# Changing a nanobody at a charged and oily phosphatase surface

How can a binder cover oily side chains while also satisfying the charges around them? That is the problem at this largely helical site on a protein-tyrosine-phosphatase from Blepharisma stoltei, where isoleucines lie among lysine, arginine and acidic residues.

Target: MYLLDEIEDGLYLGDKEQASQLNLLFKFKITHILIAGTGSGLEPYFSSRFVYKQLPIVDCPSFDILNYFDEATEFIEEAINSGGRVMVHCAQGISRSASIVIAYIMKQRCWNFRKAKLFVQYLHPPTKPNRGFAKQLEIYSRILSIREPASTTKRNASCACTLF

Starting nanobody: QVQLQESGGGLVQAGGSLRLSCAVSGITFSIADMYWYRQAPGKQRELVAIIRDDGKTYYADSAKGRFTISRDNTKNTVYLQMDNLKPEDTAVYYCNAFVDFEEYWGQGTQVTVSS

Folding the sequences together gives this model.
């Protein structure tokens, strides 16, 4: 309750209880909040003070979360590049919001799903995308690889992604 | 036993068309995501097209507008229609399936585009 899990500089992953605590959000200098879901406790409570984006993501394996990864990762990227600090949350911080953060890490670091998941899980131990979201994250990894063709120095380049 | 069998490759002149097929057995095809990769001599294998189990498609920039991936779940087959072929499309084309977190590869089919 005192802390938000920092995934990298300016990026935080949490749950709905943490997102409702204004003092906690101020302590971490949050400027942007991405809500991965709708319903009770998933409201933009402080819309006069933070930039919100809310995505109607349902935590079930059949939900097409893949359709939201570009929008979500662009929101995070734009916020951080402008000097902002972003909290991403869902109800429990386990599946929906964790999946979005994993997608962001894959995009930023040119990592496959397994590596990005392990990284996020190390920093946020509850991380466990549902089985359908895990499948869609594997697909997103391959979509990202299509968009980032190898440069002349692919092996040592930070963004030269090659799927094996 | 899982098998992916590519066919339809060959020699074609620039500007021509080919249709690749990949017949799949030994997995539940209707829930598999299907992929076409290619590998030109001396180059890394690259992803060309994706078709998900729900039919949604994605294309590499080099293929967009010229290649069309499709599937027929009644025949357990994925296709790659390749139009307006260029010499740089010369490669071995590989079918790939992803289902239940398992990945399967075909042996590949050669496509050669002459100028």
């Amino acid at each position: 309750m005192y802390l938000l899990d920092e995934i990298e500089d300016g990026l935080y992953l949490g749950d709905k209880e943490q997102a409702s605590q204004l003092n906690l959000l101020f302590k971490f200098k949050i400027t942007h909040i991405l809500i991965a879901g709708t319903g009770s406790g998933l409201e933009p409570y402080f819309s006069s003070r933070f930039v919100y984006k809310q995505l109607p993501i349902v935590d079930c394996p059949s939900f097409d979360i893949l359709n939201y990864f570009d929008e979500a990762t662009e929101f995070i990227e734009e916020a951080i590049n402008s000097g902002g600090r972003v909290m991403v949350h869902c109800a429990q911080g386990i599946s929906r919001s964790a999946s979005i953060v994993i997608a962001y890490i894959m995009k930023q670091r040119c990592w496959n799903f397994r590596k990005a998941k392990l990284f996020v899980q190390y920093l946020h131990p509850p991380t466990k995308p549902n089985r359908g979201f895990a499948k869609q994250l594997e697909i997103y990894s391959r979509i990202l690889s299509i968009r980032e063709p190898a440069s002349t120095t692919k092996r040592n380049a930070s963004c030269a992604c090659t799927l094996f | 036993q899982v098998q992916l069998q590519e066919s339809g490759g060959g020699l074609v002149q620039a500007g021509g068309s080919l249709r690749l097929s990949c017949a799949v057995s030994g997995i539940t095809f209707s829930i598999a995501d299907m992929y076409w990769y290619r590998q030109a001599p001396g180059k890394q294998r690259e992803l060309v097209a994706i078709i998900r189990d729900d039919g949604k498609t994605y294309y590499a920039d080099s293929a967009k507008g010229r290649f069309t991936i499709s599937r027929d779940n009644t025949k357990n087959t994925v296709y790659l229609q390749m139009d307006n072929l260029k010499p740089e499309d010369t490669a071995v084309y590989y079918c790939n399936a992803f289902v239940d977190f398992e990945e399967y590869w075909g042996q590949g089919t050669q496509v050669t585009v002459s100028s």

Every structure and binding outcome here comes from computer models, not from measurement. Residues are numbered sequentially along each chain, without an antibody scheme. Each round alters the parent, meaning the best design so far, and is compared with it.

## Round 1: I31D and Y58W

How would you characterise the outcome of I31D in CDR1 with Y58W in CDR2? Predicted binding improves, and this variant becomes the parent.

Binder position 31 keeps its backbone hydrogen bond to target Lys135. The larger Trp58 touches target Ile146 as well as Ile143, and binder framework Tyr37 gains a hydrogen bond to target Arg142, though a few other contacts lapse. Broader oily coverage may help, but neither change is tested alone.

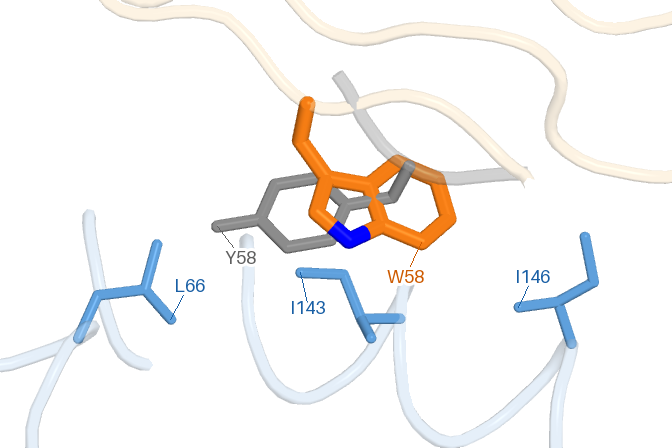
Y58W near target Leu66, Ile143 and Ile146, with the old side chain gray, the new one orange and target residues blue. The close-ups each come from a single predicted structure, whose polar contacts are dashed; the text counts only contacts that most of the models share.

## Round 2: K56Q and E103I

What would you expect K56Q in CDR2 and E103I in CDR3 to do to predicted binding? Probably weaken it greatly, so the parent stays.

In the parent, binder Lys56 forms a salt bridge with target Asp64, and binder Glu103 with target Arg142. Both replacements are uncharged, which may explain the loss. The variant cannot be placed reliably on the target, so its contacts are unknown.

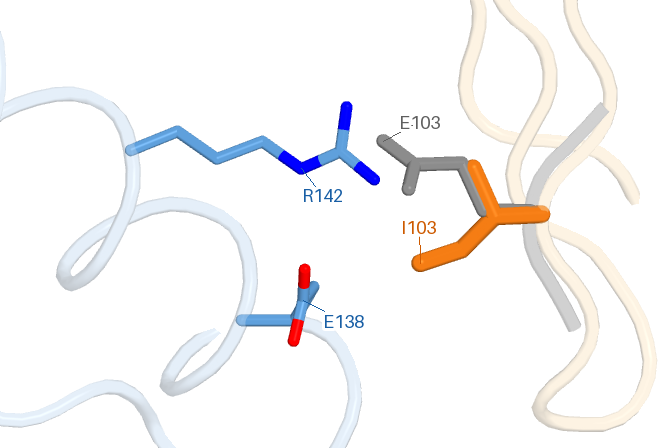
E103I near target Glu138 and Arg142, with the variant laid onto the earlier design's pose.

## Round 3: Y35F and F101L

Is a variant with Y35F in CDR1 and F101L in CDR3 predicted to bind more weakly or more strongly than the parent? More strongly, in the prediction, and both changes carry forward.

Without its hydroxyl, the binder's ring at 35 touches target Ile139 as well as Arg142. Binder Leu101 keeps target Ala134 and Lys135 and adds Arg131. Leucine may suit the hydrocarbon stems of those basic residues, although this pairing cannot apportion credit.

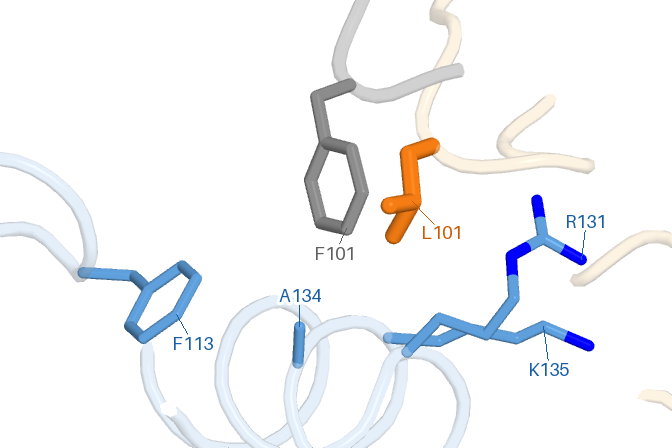
F101L near target Phe113, Arg131, Ala134 and Lys135.

## Round 4: I50Y

True or false: with I50Y in CDR2, is the binder expected to hold the target less well than the parent? True, it is predicted to bind less well, and the change is dropped.

Binder Ile50 nestles against target Arg142, Ile143 and Ile146. Tyrosine trades these for Ile139, and the whole pose shifts, bringing binder Glu103 near the like charge of target Glu138. The ring seems too bulky for this spot.

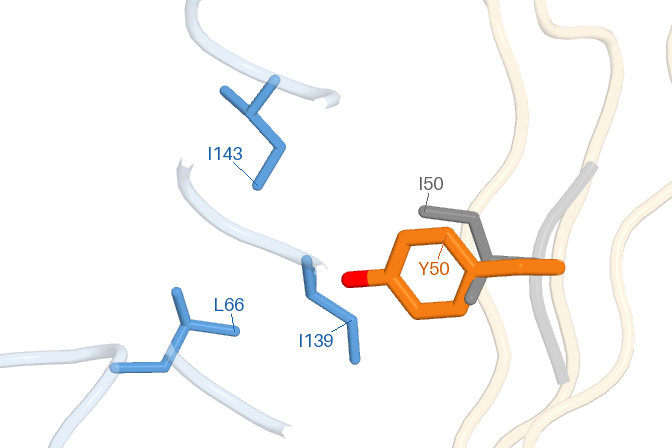
I50Y near target Leu66, Ile139 and Ile143, with the old binder laid onto the new pose.

## Round 5: D33A and F35Y

How would you describe the effect of D33A and F35Y, both in CDR1? Predicted binding is impaired, and the parent stands.

Binder Ala33 still touches target Ile139 but lacks the aspartate's salt bridge to target Lys135, and binder Asp53 loses its bridge to that lysine too. Binder Tyr35 keeps target Arg142 but loses Ile139. Leaving the lysine with less polar company is a possible cause, though the changes are not separated here.

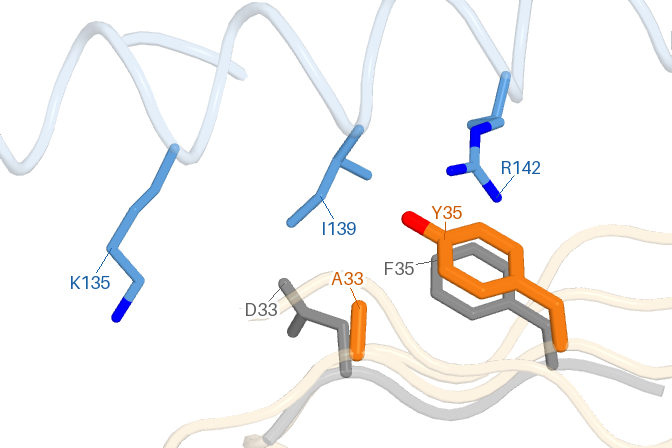
F35Y and D33A near target Lys135, Ile139 and Arg142.

## Round 6: W58F

What, if anything, should W58F in CDR2 do to predicted binding strength? Probably reduce it sharply, so tryptophan stays.

Either ring rests against target Ile143, while binder Tyr37 loses its hydrogen bond to target Arg142. The larger ring may steady the wider interface, but these contacts hardly explain so large a drop.

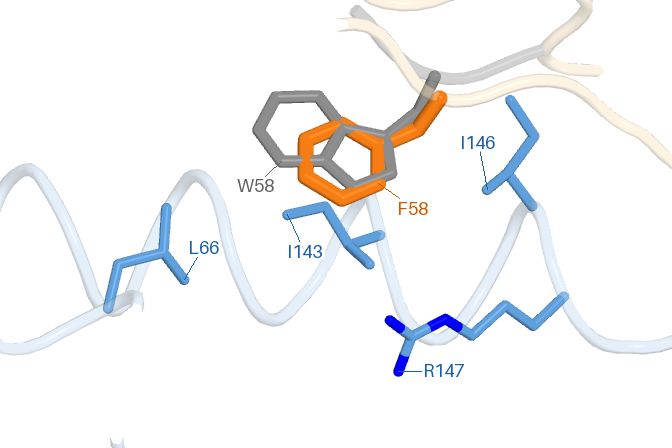
W58F near target Leu66, Ile143, Ile146 and Arg147.

## Round 7: F35I and I50V

Would F35I in CDR1 with I50V in CDR2 give weaker or stronger modelled binding? Much weaker, most likely, and neither is kept.

The models yield no trustworthy complex. In the parent, binder Phe35 and Ile50 together cover target Ile139, Arg142, Ile143 and Ile146. Shrinking both may leave this central patch poorly filled.

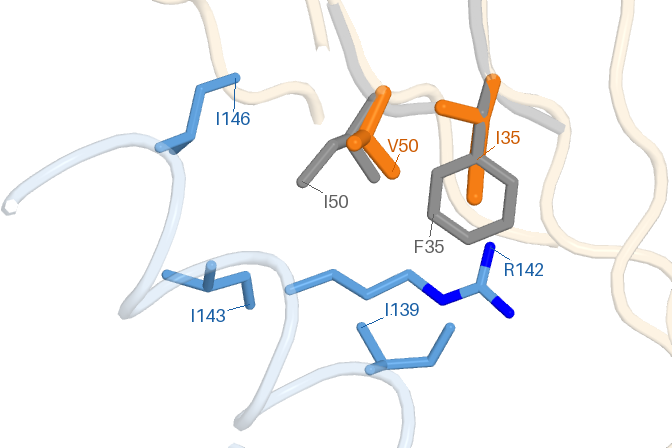
I50V and F35I near target Ile139, Arg142, Ile143 and Ile146, with the variant laid onto the earlier design's pose.

## Round 8: N96L

Is it true that N96L in CDR3 is expected to leave the binder weaker than the parent? Yes, far weaker in the prediction, so asparagine remains.

Binder Asn96 hydrogen-bonds to target Arg142, whereas leucine only grazes it, and binder Phe35 loses target Ile139. The arginine's charged tip appears to need a polar partner here.

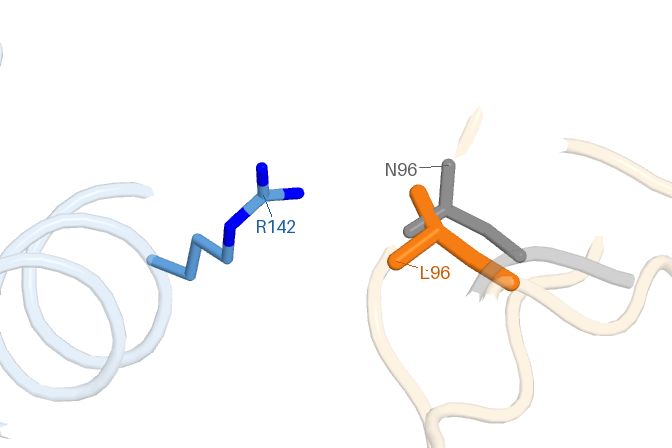
N96L beside target Arg142.

## Round 9: R52K and D53S

What is the outcome of R52K with D53S, both in CDR2? Predicted binding is badly impaired, and the parent is retained.

Binder Lys52 still touches target Leu66 but, despite its charge, misses the arginine's salt bridge to target Asp64. Binder Ser53 gives up the bridge to target Lys135 and finds no lasting partner. Binder Tyr37 also loses its bond to target Arg142. Any of these losses could contribute.

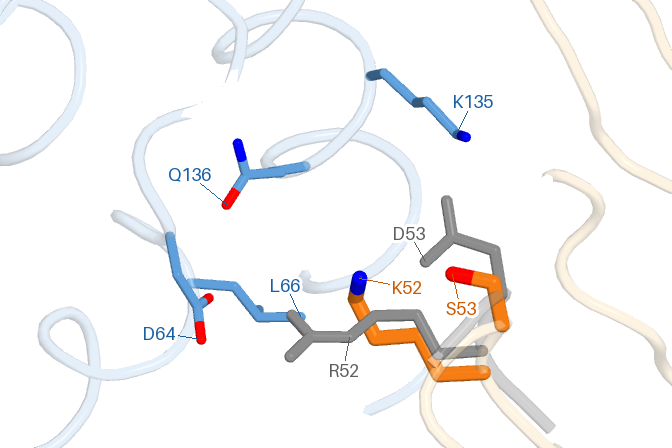
R52K and D53S near target Asp64, Leu66, Lys135 and Gln136.

## Round 10: I50N and L101M

What would you expect from I50N in CDR2 and L101M in CDR3? Much weaker predicted binding, so both are discarded.

The pose shifts. Binder Asn50 leaves target Arg142, Ile143 and Ile146 for Ile139, while binder Met101 leaves target Arg131, Ala134 and Lys135 for Phe113. A polar amide plausibly suits the oily patch poorly, but methionine may share the blame.

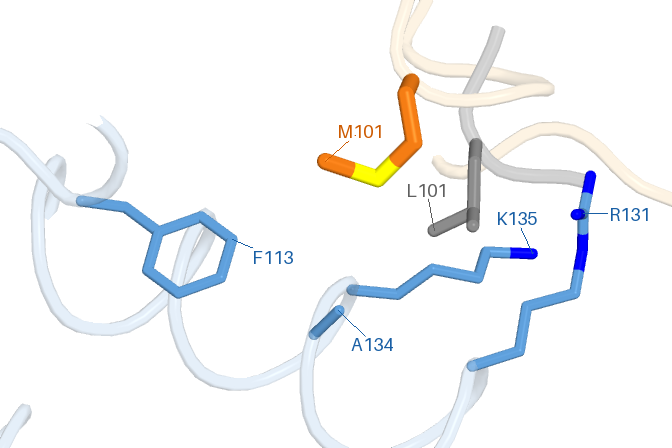
L101M near target Phe113, Arg131, Ala134 and Lys135.

## Round 11: D33N

Is the D33N variant, altered in CDR1, predicted to bind more weakly or more strongly? More strongly, as modelled, and it becomes the parent.

Binder Asn33 gives up the salt bridge to target Lys135 but keeps target Ile139, which binder Ile50 and Arg52 now also touch. Binder Asp54 no longer crowds target Asp64, although binder Asp61 approaches target Glu148. A neutral amide may sit more comfortably beside isoleucine. Unlike in round 5, binder Asp53 still pairs with the lysine.

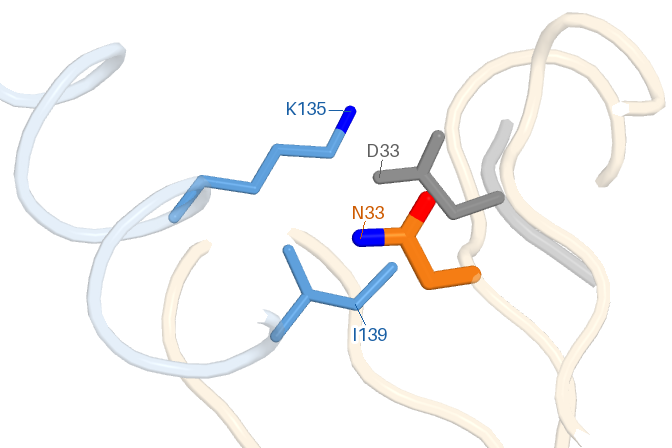
D33N near target Lys135 and Ile139.

## Round 12: F35Y

True or false: is F35Y alone, in CDR1, expected to weaken binding? False; predicted binding is about the same, and the parent keeps phenylalanine.

Both rings lie against target Ile139 and Arg142, so the hydroxyl seems tolerated. This hints that F101L drove round 3 and D33A round 5, although those backgrounds differ.

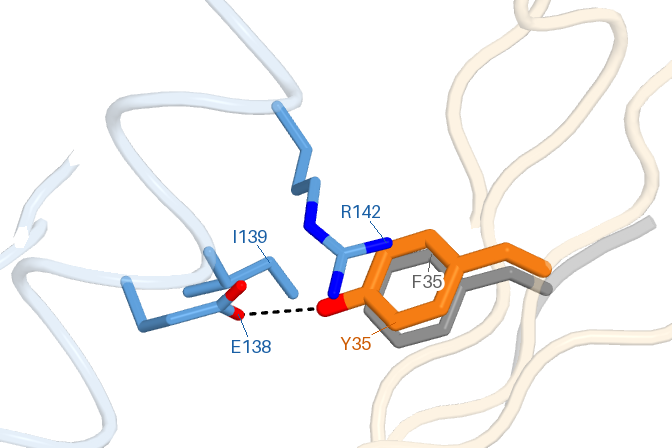
F35Y near target Glu138, Ile139 and Arg142.

## Round 13: D31N and R52E

How would you characterise D31N in CDR1 with R52E in CDR2? Predicted binding is severely impaired, and neither carries forward.

Binder Asn31 preserves the backbone bond to target Lys135. Binder Glu52 keeps target Ile139 but loses Leu66 and the salt bridge to Asp64. Reversing the charge near that aspartate is the likelier cause, though it is not isolated.

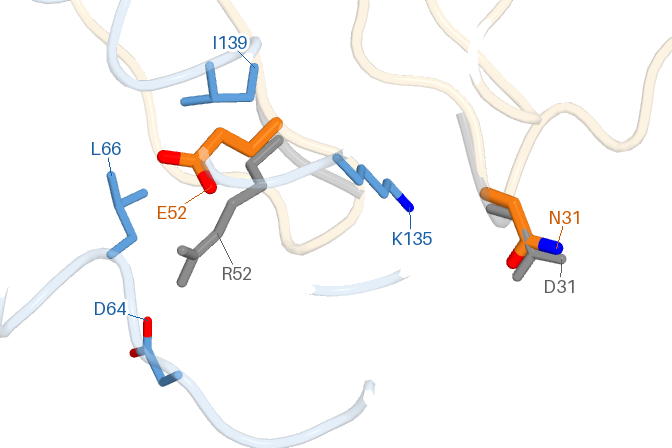
R52E and D31N near target Asp64, Leu66, Lys135 and Ile139.

## Round 14: F35M

What might F35M in CDR1 do to computed binding? Probably weaken it greatly, leaving the parent in place.

Binder Met35 keeps target Arg142 but loses Ile139, and binder Ile50 loses target Ile139, Arg142 and Ile143. A salt bridge gained between binder Lys56 and target Asp64 does not compensate. A flat ring may support this cluster better than a flexible chain.

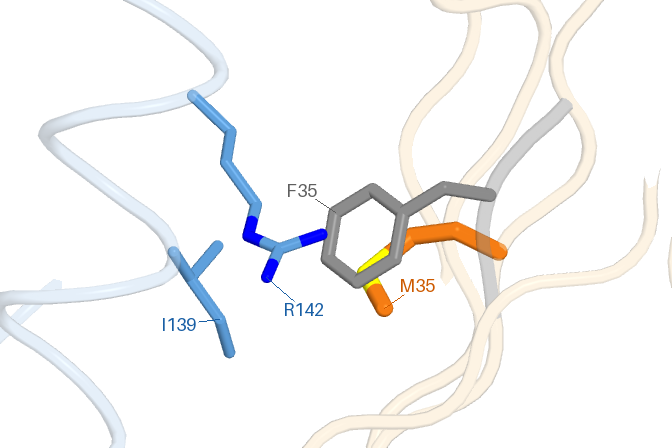
F35M near target Ile139 and Arg142.

## Round 15: L101Y

Would L101Y in CDR3 make predicted binding weaker or stronger? Far weaker, most likely, so leucine stays.

Binder Tyr101 keeps target Ala134, gains Phe113 and hydrogen-bonds to the backbone of target Pro129, but leaves Lys135. Binder Glu103 also nears target Glu138. Reaching these new partners may pull the loop out of a better fit.

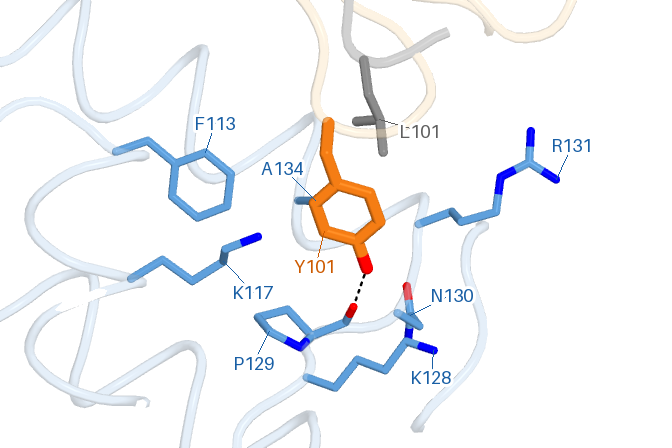
L101Y near target Phe113, Pro129, Arg131 and Ala134.

## The resulting design

The best design comes from round 11 and carries I31D, D33N, Y35F, Y58W and F101L. Its interface is confidently modelled, and it is predicted to bind far better than the start.

Final sequence: QVQLQESGGGLVQAGGSLRLSCAVSGITFSDANMFWYRQAPGKQRELVAIIRDDGKTWYADSAKGRFTISRDNTKNTVYLQMDNLKPEDTAVYYCNAFVDLEEYWGQGTQVTVSS

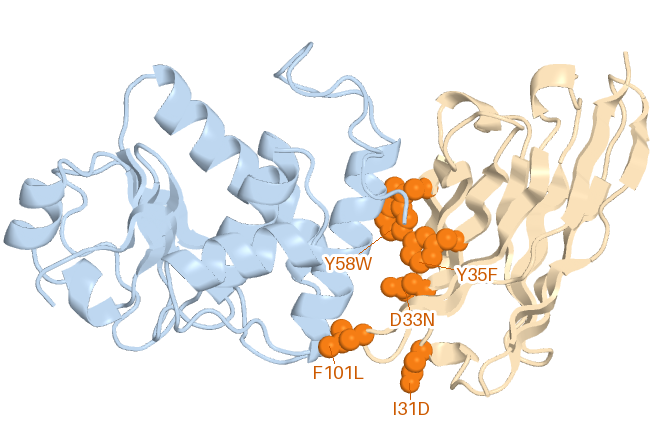
The final complex, with the target pale blue, the binder pale orange and side chains that differ from the start as orange spheres.

## What this target wants

The predictions favor close, oily coverage of target Ile139, Ile143 and Ile146. On the binder, that means an aromatic ring at 35, isoleucine at 50 and tryptophan at 58, with framework Leu47 and Ala60 alongside. Neutral asparagine suits binder position 33, and leucine suits 101, against target Ala134 and Lys135.

The favored designs also answer the surrounding charges. Binder Tyr37, Asn96 and Glu103 engage target Arg142, binder Arg52 pairs with target Asp64, and binder Asp53 and the backbone at 31 hold target Lys135. Support for 52, 53 and 103 comes from paired changes, and Tyr37 is never varied.

On the binder, the predictions argue against a bulky or polar residue at 50, a nonaromatic one at 35, a smaller ring at 58, leucine at 96 and tyrosine at 101. They also discourage removing several charge partners at once.